Editing a nanobody against a Planctomycetota response regulator domain

The surface this nanobody covered was a largely helical patch of hydrophobic side chains, bordered by loops rich in acidic residues. It belongs to the target, a response regulatory domain-containing protein from Planctomycetota. None of these binders was made or assayed, so every structure and outcome is computed.

Target sequence: MAIRIIVAEDHTLIRETLSKFLQQEEDLEVVGQAADGDAAMELTEQLQPDVVLMDVSMPPVLSGLEATRWICRTWPQVKVIALSMYANKPYVTEMLKAGARGYVLKDADFDELLSAIRTVAEGKTYVSSAVNVGAANGG

Starting nanobody (VHH): EVQLVESGGGLVQAGGSLRLSCVASGITFGTFWMAWYRQPPGNERDWVATIWGKRVLYADSVKGRFTVSRDNAKNTLYLQMNSLEPEDTATYYCWDLWYEIWGQGTLVTVSS

Predicted starting complex, target first:
């Protein structure tokens, strides 16, 4: 069965590129695309994906963090992977505390993103090796 | 400042080949997301190909004829264009997804 994914990213070209690359994989299915945190929460309720790829930097500020907290509290079986330009401790720590099961830098190559998706779908945690803060397991 | 400069365009007969270059300054290439787009005369920009790490995706219209590569030591992205057709006539742009910037473009004209 395919891993069902929502892509939440406000920049249209980035969102479309993510979806194009993910759709090449036979074990993945992009079921929805969201341009902000509110749309991500609405689509998650409607579609109940396995994984949400959540851009941390979507406006308004903290939109991705708040959406992640709500999704993870409301539907614990939905796994959130944070996509971020930021490797610094406050962003990483806050997303993991909010319930994210993955943290991947946006400049990671696509094979790293695939590993993160598959790892998180199995119920494990993935944090990019370039991040300079330890993962918070179990929250 | 980040800048992208395309070069290598020109006039070529149908069936011919060209190699375009996009030189980046102000950044160091790594696993950046970069793309080639083209704008035919009087039309909007069309997607040609995107490179992301070791993976490349091509538009159906160019698959098998165009190849993207990069040389990180030279901060350069390449587009090798073979079996050119008149429909490939366009200004070709490179695009950096991370910095969201375009190059100035390089014109390719394919004559029949």
């Amino acid at each position: 069965m395919a891993i069902r994914i929502i892509v939440a990213e406000d920049h249209t070209l980035i969102r479309e590129t993510l979806s194009k690359f993910l759709q090449q994989e036979e074990d993945l299915e992009v079921v929805g695309q969201a341009a902000d945190g509110d749309a991500a929460m609405e689509l998650t309720e409607q579609l109940q994906p396995d994984v949400v790829l959540m851009d941390v930097s979507m406006p308004p500020v903290l939109s991705g963090l708040e959406a992640t907290r709500w999704i993870c509290r409301t539907w614990p079986q939905v796994k959130v992977i944070a996509l971020s330009m930021y490797a610094n401790k406050p962003y990483v720590t806050e997303m993991l505390k909010a319930g994210a099961r993955g943290y991947v830098l946006k400049d990671a190559d696509f094979d790293e993103l695939l590993s993160a998706i598959r790892t998180v779908a199995e119920g494990k945690t993935y944090v990019s090796s370039a991040v300079n803060v330890g993962a918070a397991n179990g929250g | 400042e980040v800048q992208l400069v395309e070069s290598g365009g020109g006039l070529v007969q149908a069936g011919g080949s060209l190699r375009l270059s996009c030189v980046a300054s102000g950044i160091t290439f790594g696993t950046f997301w970069m793309a080639w787009y083209r704008q035919p005369p009087g039309n909007e920009r069309d997607w040609v190909a995107t490179i992301w790490g070791k993976r490349v995706l091509y538009a159906d219209s160019v698959k098998g004829r165009f190849t993207v590569s990069r040389d990180n030591a030279k901060n350069t992205l390449y587009l090798q264009m073979n079996s050119l057709e008149p429909e490939d006539t366009a200004t070709y742009y490179c695009w950096d997804l991370w910095y969201e910037i375009w190059g100035q473009g390089t014109l390719v004209t394919v004559s029949s």

Numbering runs sequentially along each chain, with no antibody scheme. In the starting model, the binder's CDR2 gathered around target F21 and F110, CDR1 contributed W33 against target I14 and L18, and CDR3 reached from target H11 to K106.

Variant 1. Applied to the starting design, T50M and L57W were predicted to strongly disfavor binding. Both CDR2 residues had rested on target F21, with binder L57 also meeting target K20 and Q24. The variant could not be placed reliably. Two larger side chains may have crowded F21, but that is only an inference.

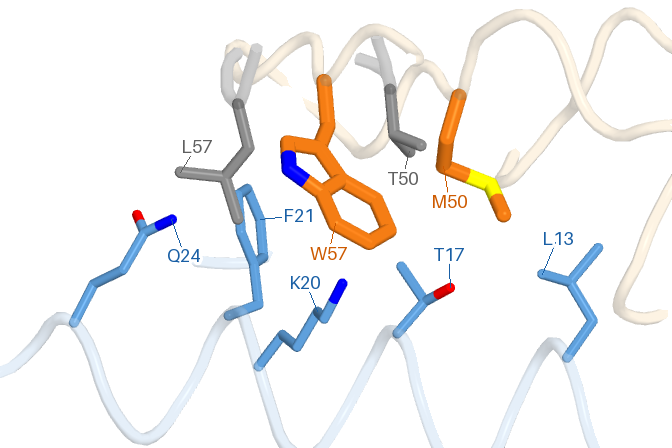
Binder edits L57W and T50M, with old side chains in gray, new ones in orange, and target L13, T17, K20, F21 and Q24 in blue. Only one of the repeated predictions is pictured each time, with dashes for its possible hydrogen bonds; only those that persist from model to model count as bonds in the text.

Variant 2. Where T31S, T50P and L57M were made, predicted affinity slipped below that of the start. Binder S31 in CDR1 grazed target D107, P50 added target T17 to its F21 contact, and M57 kept the leucine's partners. These contacts did not explain the loss, though proline's backbone constraint or methionine's flexibility might.

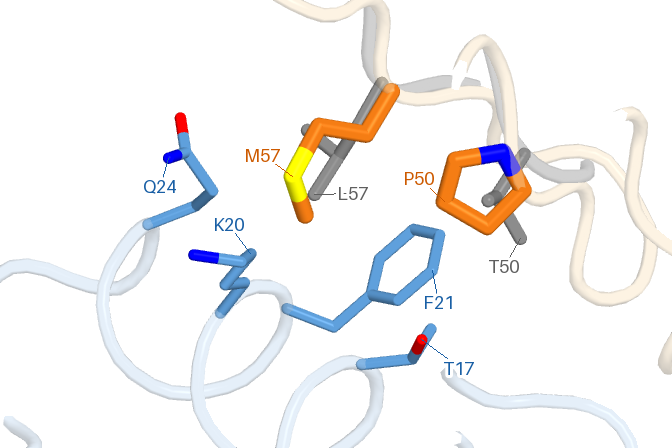
L57M and T50P beside target T17, K20, F21 and Q24.

Variant 3. Following W52Q, K54P, L57V and L97F, the nanobody was expected to bind far more weakly than the start. Binder W52 in CDR2 had nestled among target L18, F21, D109, F110 and L113. Glutamine kept its hydrogen bond to the target A108 backbone and added one to that of F110, but lost both leucines. Binder V57 lost target K20, P54 brushed D109, F97 kept the same partners, and W33 traded target I14 for F21 and F110. Lost hydrophobic burial at position 52 was a plausible cause, though not an isolated one.

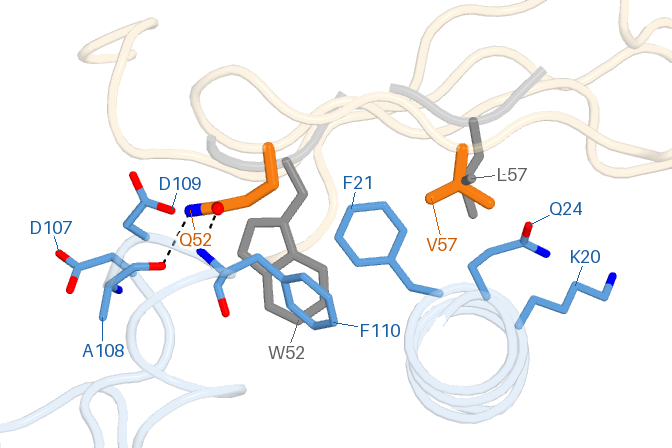
W52Q and L57V with target K20, F21, Q24 and D107 through F110.

Variant 4. Relative to the start, K54R, R55H and L97D seemed in the prediction to strongly disfavor complex formation. Binder R55 had formed salt bridges with target E25 and D111, while L97 in CDR3 lay against target I14 and T17. No dependable binding geometry emerged. Aspartate at 97 was a reasonable suspect, since burying a charge beside isoleucine is costly.

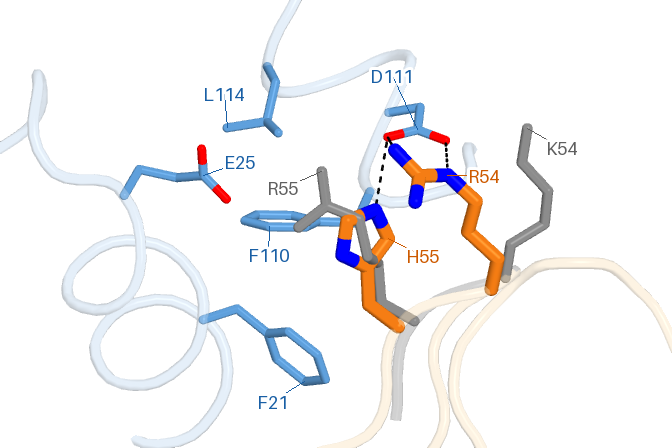
R55H and K54R near target F21, E25, F110 and D111.

Variant 5. T50V, R55Y and L57Y made computed binding much weaker, so the start remained the best design so far. All three original residues had touched target F21. Two added rings may have overfilled that area, but the modelled complex was too uncertain to show it.

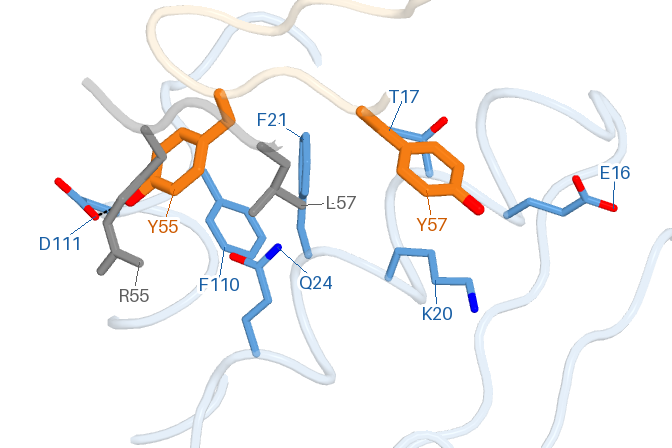
R55Y and L57Y with target residues including K20, F21, Q24, F110 and D111.

Variant 6. Next came T50Q, K54R, Y99N and E100R, and the predicted call was enhanced binding over the start. Binder E100 in CDR3 had touched only target H11, whereas arginine also met I14 and formed salt bridges with E9, D10 and D55, a sensible charge reversal beside an acidic cluster. Binder R54 paired with target D111, Q50 hydrogen-bonded to the target T17 backbone, and N99 grazed target M85. Elsewhere, binder Y37 gained a hydrogen bond to target T17, while W33 and W98 picked up target F21 and L83, respectively. The credit could not be divided, and all four edits were carried forward.

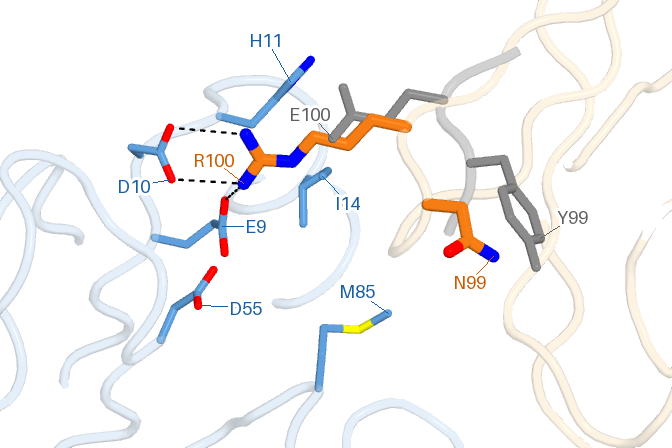
E100R and Y99N with target E9, D10, H11, I14, D55 and M85.

Variant 7. Applied to the best design so far, now variant 6, F32A, Q50T, R55H and R100Q disfavored predicted binding. Binder Q100 hydrogen-bonded to target H11 but gave up the arginine's salt bridges. Binder H55 replaced its salt bridges with a hydrogen bond to target D111, the hydrogen bonds to target T17 disappeared, and A32 lost a faint contact with target D107. Removing positive charge from an acidic interface probably contributed.

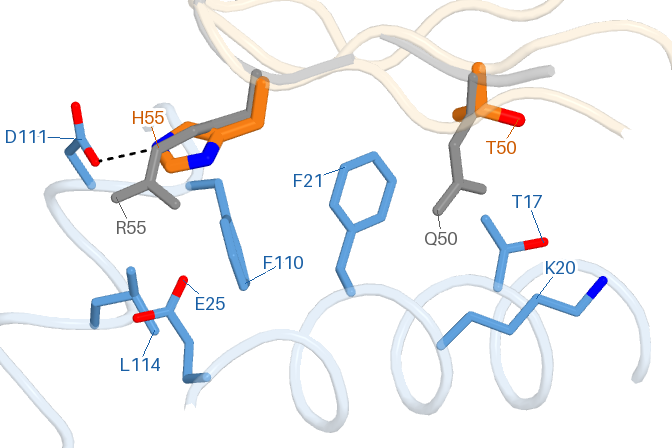
R55H and Q50T with target T17, F21, E25, F110 and D111.

Variant 8. With T31N, Q50T, R54S and R55H, modelled affinity fell below that of variant 6. Binder N31 lost the threonine's hydrogen bond to the target D107 backbone, neither S54 nor H55 formed a salt bridge, and the hydrogen bonds to target T17 went again. Several polar losses may have added up.

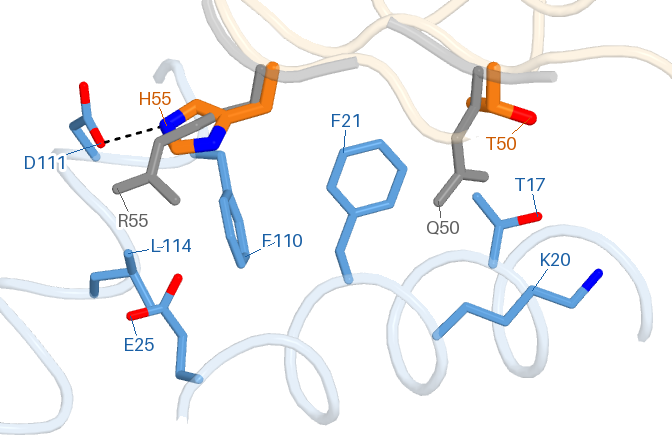
R55H and Q50T alongside target T17, K20, F21, F110 and D111.

Variant 9. After T31I, G53R and R55H, the nanobody was predicted to bind much more weakly than variant 6. There was no trustworthy pose to inspect. However, isoleucine lacks the hydroxyl with which binder T31 probably held the target D107 backbone, and arginine may not have fitted where binder G53 skimmed target D109.

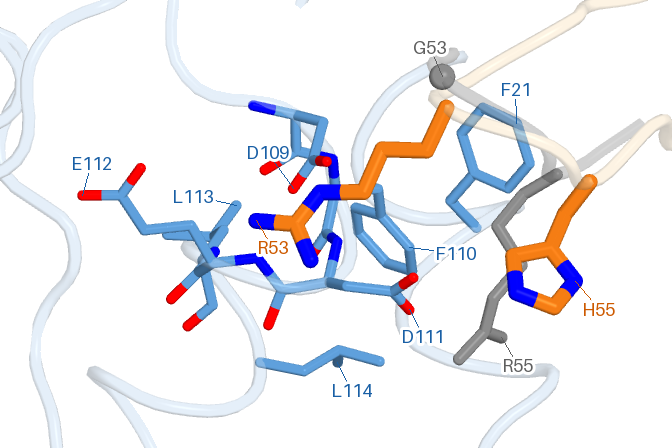
R55H and G53R, laid onto the earlier design's pose, near target F21 and D109 through L114.

Variant 10. Relative to variant 6, M34L and R55H appeared to favor complex formation in the model, and both were kept. Binder position 34 in CDR1 made no stable target contact with either side chain. Binder H55 stayed against target F21 and F110, exchanging salt bridges with E25 and D111 for packing and a hydrogen bond on D111. The contacts did not readily explain the gain, and L34 may have acted through the nanobody's own core. The result also cautioned against blaming earlier losses on R55H alone.

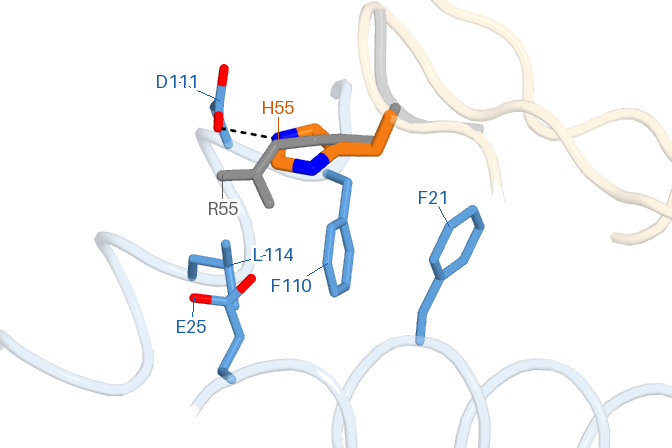
R55H with target F21, E25, F110, D111 and L114.

Variant 11. F32A, W33L and Q50T made predicted binding stronger than in variant 10, and all three were carried forward. Binder W33 had covered target I14, T17, L18 and F21, while leucine only skimmed T17 and F21. Binder A32 left target D107, the hydrogen bonds to target T17 vanished, R100 lost target D55, and W98 exchanged target L83 for L18. With contacts mostly lost, the reason was unclear. A smaller CDR1 may have let binder W98 settle onto the hydrophobic patch.

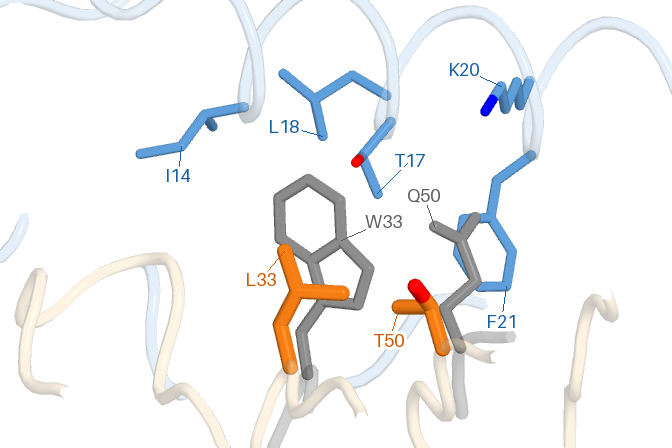
W33L and Q50T with target I14, T17, L18, K20 and F21.

Variant 12. For T28N, W52L, R54H and H55T, the predicted call was sharply reduced binding against variant 11. Binder T28 had been peripheral, but the other edits removed the large ring between target F21 and F110 and both side chains holding target D111. No reliable complex was obtained, so a weakened CDR2 anchor was only a likely explanation.

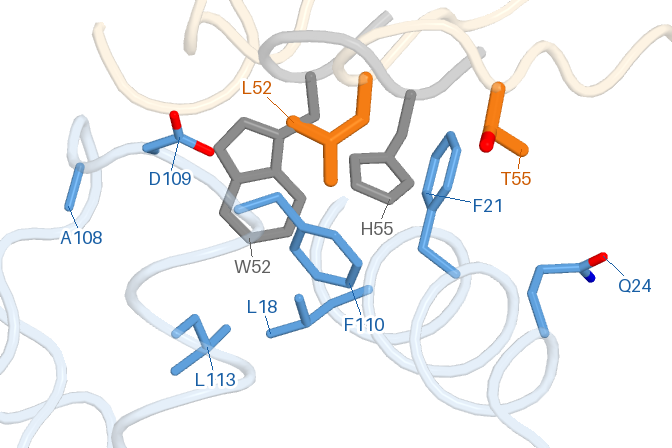
W52L and H55T near target L18, F21, A108, F110 and L113.

Variant 13. Applied to variant 11, H55W and R100Y were computed to disfavor binding. Binder W55 kept the histidine's contacts and added target E25 and L114. Binder Y100 still lay on target H11 and I14, but the salt bridges to E9 and D10 were gone. Extra packing apparently could not offset the lost charge pairing, although tryptophan may have carried its own cost.

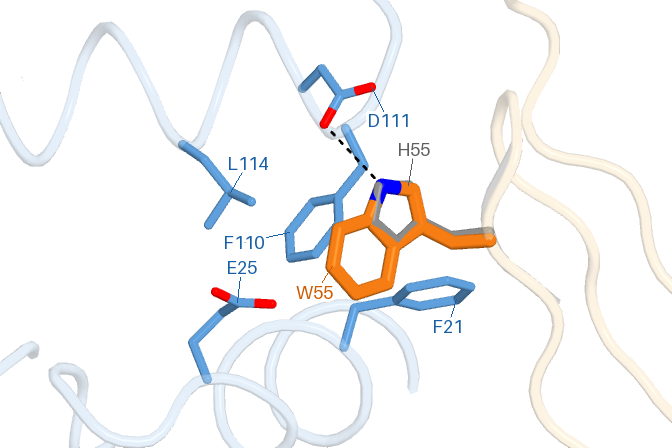
H55W with target F21, E25, F110, D111 and L114.

Variant 14. Where T28H, T31Y, W52V and G53K were made, expected affinity dropped far below that of variant 11. The model gave no convincing placement. Valine probably could not fill the space left by binder W52, and bulkier residues at 31 and 53 may have crowded the target loop from D107 to D109.

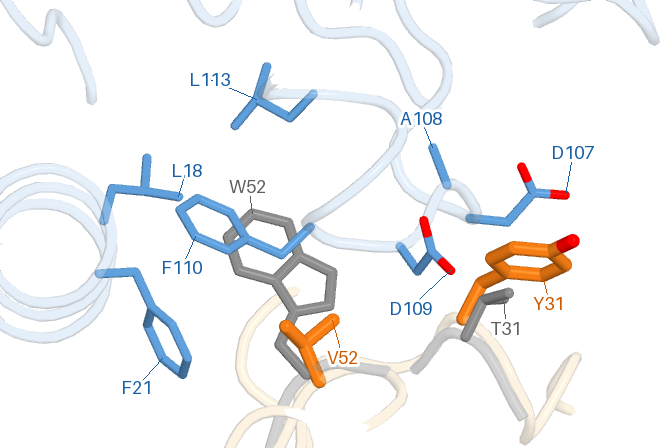
W52V and T31Y, laid onto the earlier design's pose, with target L18, F21, D107 through F110, and L113.

Variant 15. Following R54E and L97F, the nanobody was predicted to bind about as strongly as variant 11, and neither edit was kept. Binder E54 lost the salt bridge to target D111. Binder F97 retained target I14 and T17 and added L13, which binder W102 now touched too. The changes may have cancelled, or each may have mattered little.

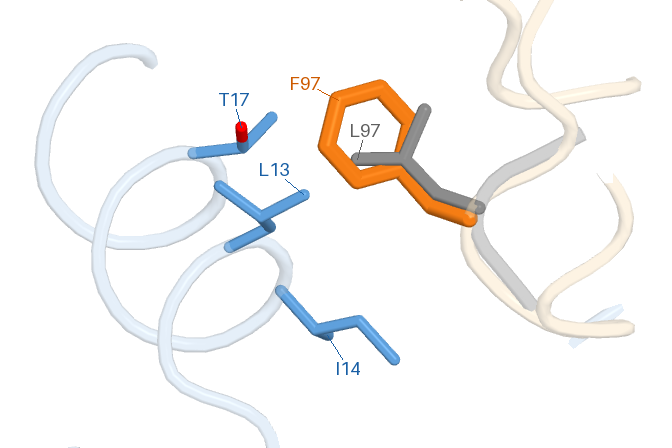
L97F with target L13, I14 and T17.

The best design overall was variant 11, predicted to bind far better than the start. It carried F32A, W33L, M34L, K54R, R55H, Y99N and E100R, with position 50 back at threonine.

Final sequence: EVQLVESGGGLVQAGGSLRLSCVASGITFGTALLAWYRQPPGNERDWVATIWGRHVLYADSVKGRFTVSRDNAKNTLYLQMNSLEPEDTATYYCWDLWNRIWGQGTLVTVSS

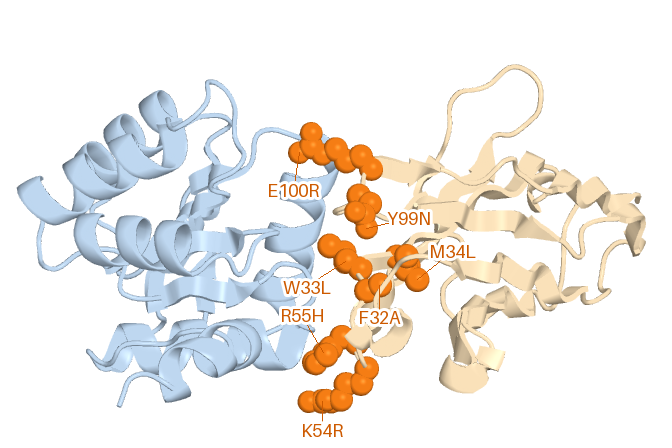
The whole final complex, with the target in pale blue, the binder in pale orange, and side chains that differ from the start as orange spheres.

Since every variant combined edits, advice on single positions remains inferred. The predictions favored a hydrophobic center, with binder W52 among target L18, F21, F110 and L113, and binder L57 on target K20, F21 and Q24. Binder W95, W98 and a hydrophobic residue at 97 covered the area around target L13, I14 and L18. At the acidic edges, they favored binder R100 against target E9 and D10, T31 on the target D107 backbone, and H55 and R54 by target D111, although the R54 salt bridge seemed replaceable. Modest side chains sufficed at binder positions 32, 33 and 50. The changes to avoid, as far as the predictions went, were shrinking W52, replacing T31 or L57, enlarging G53, putting an acid at 97 and removing the positive charge at 100.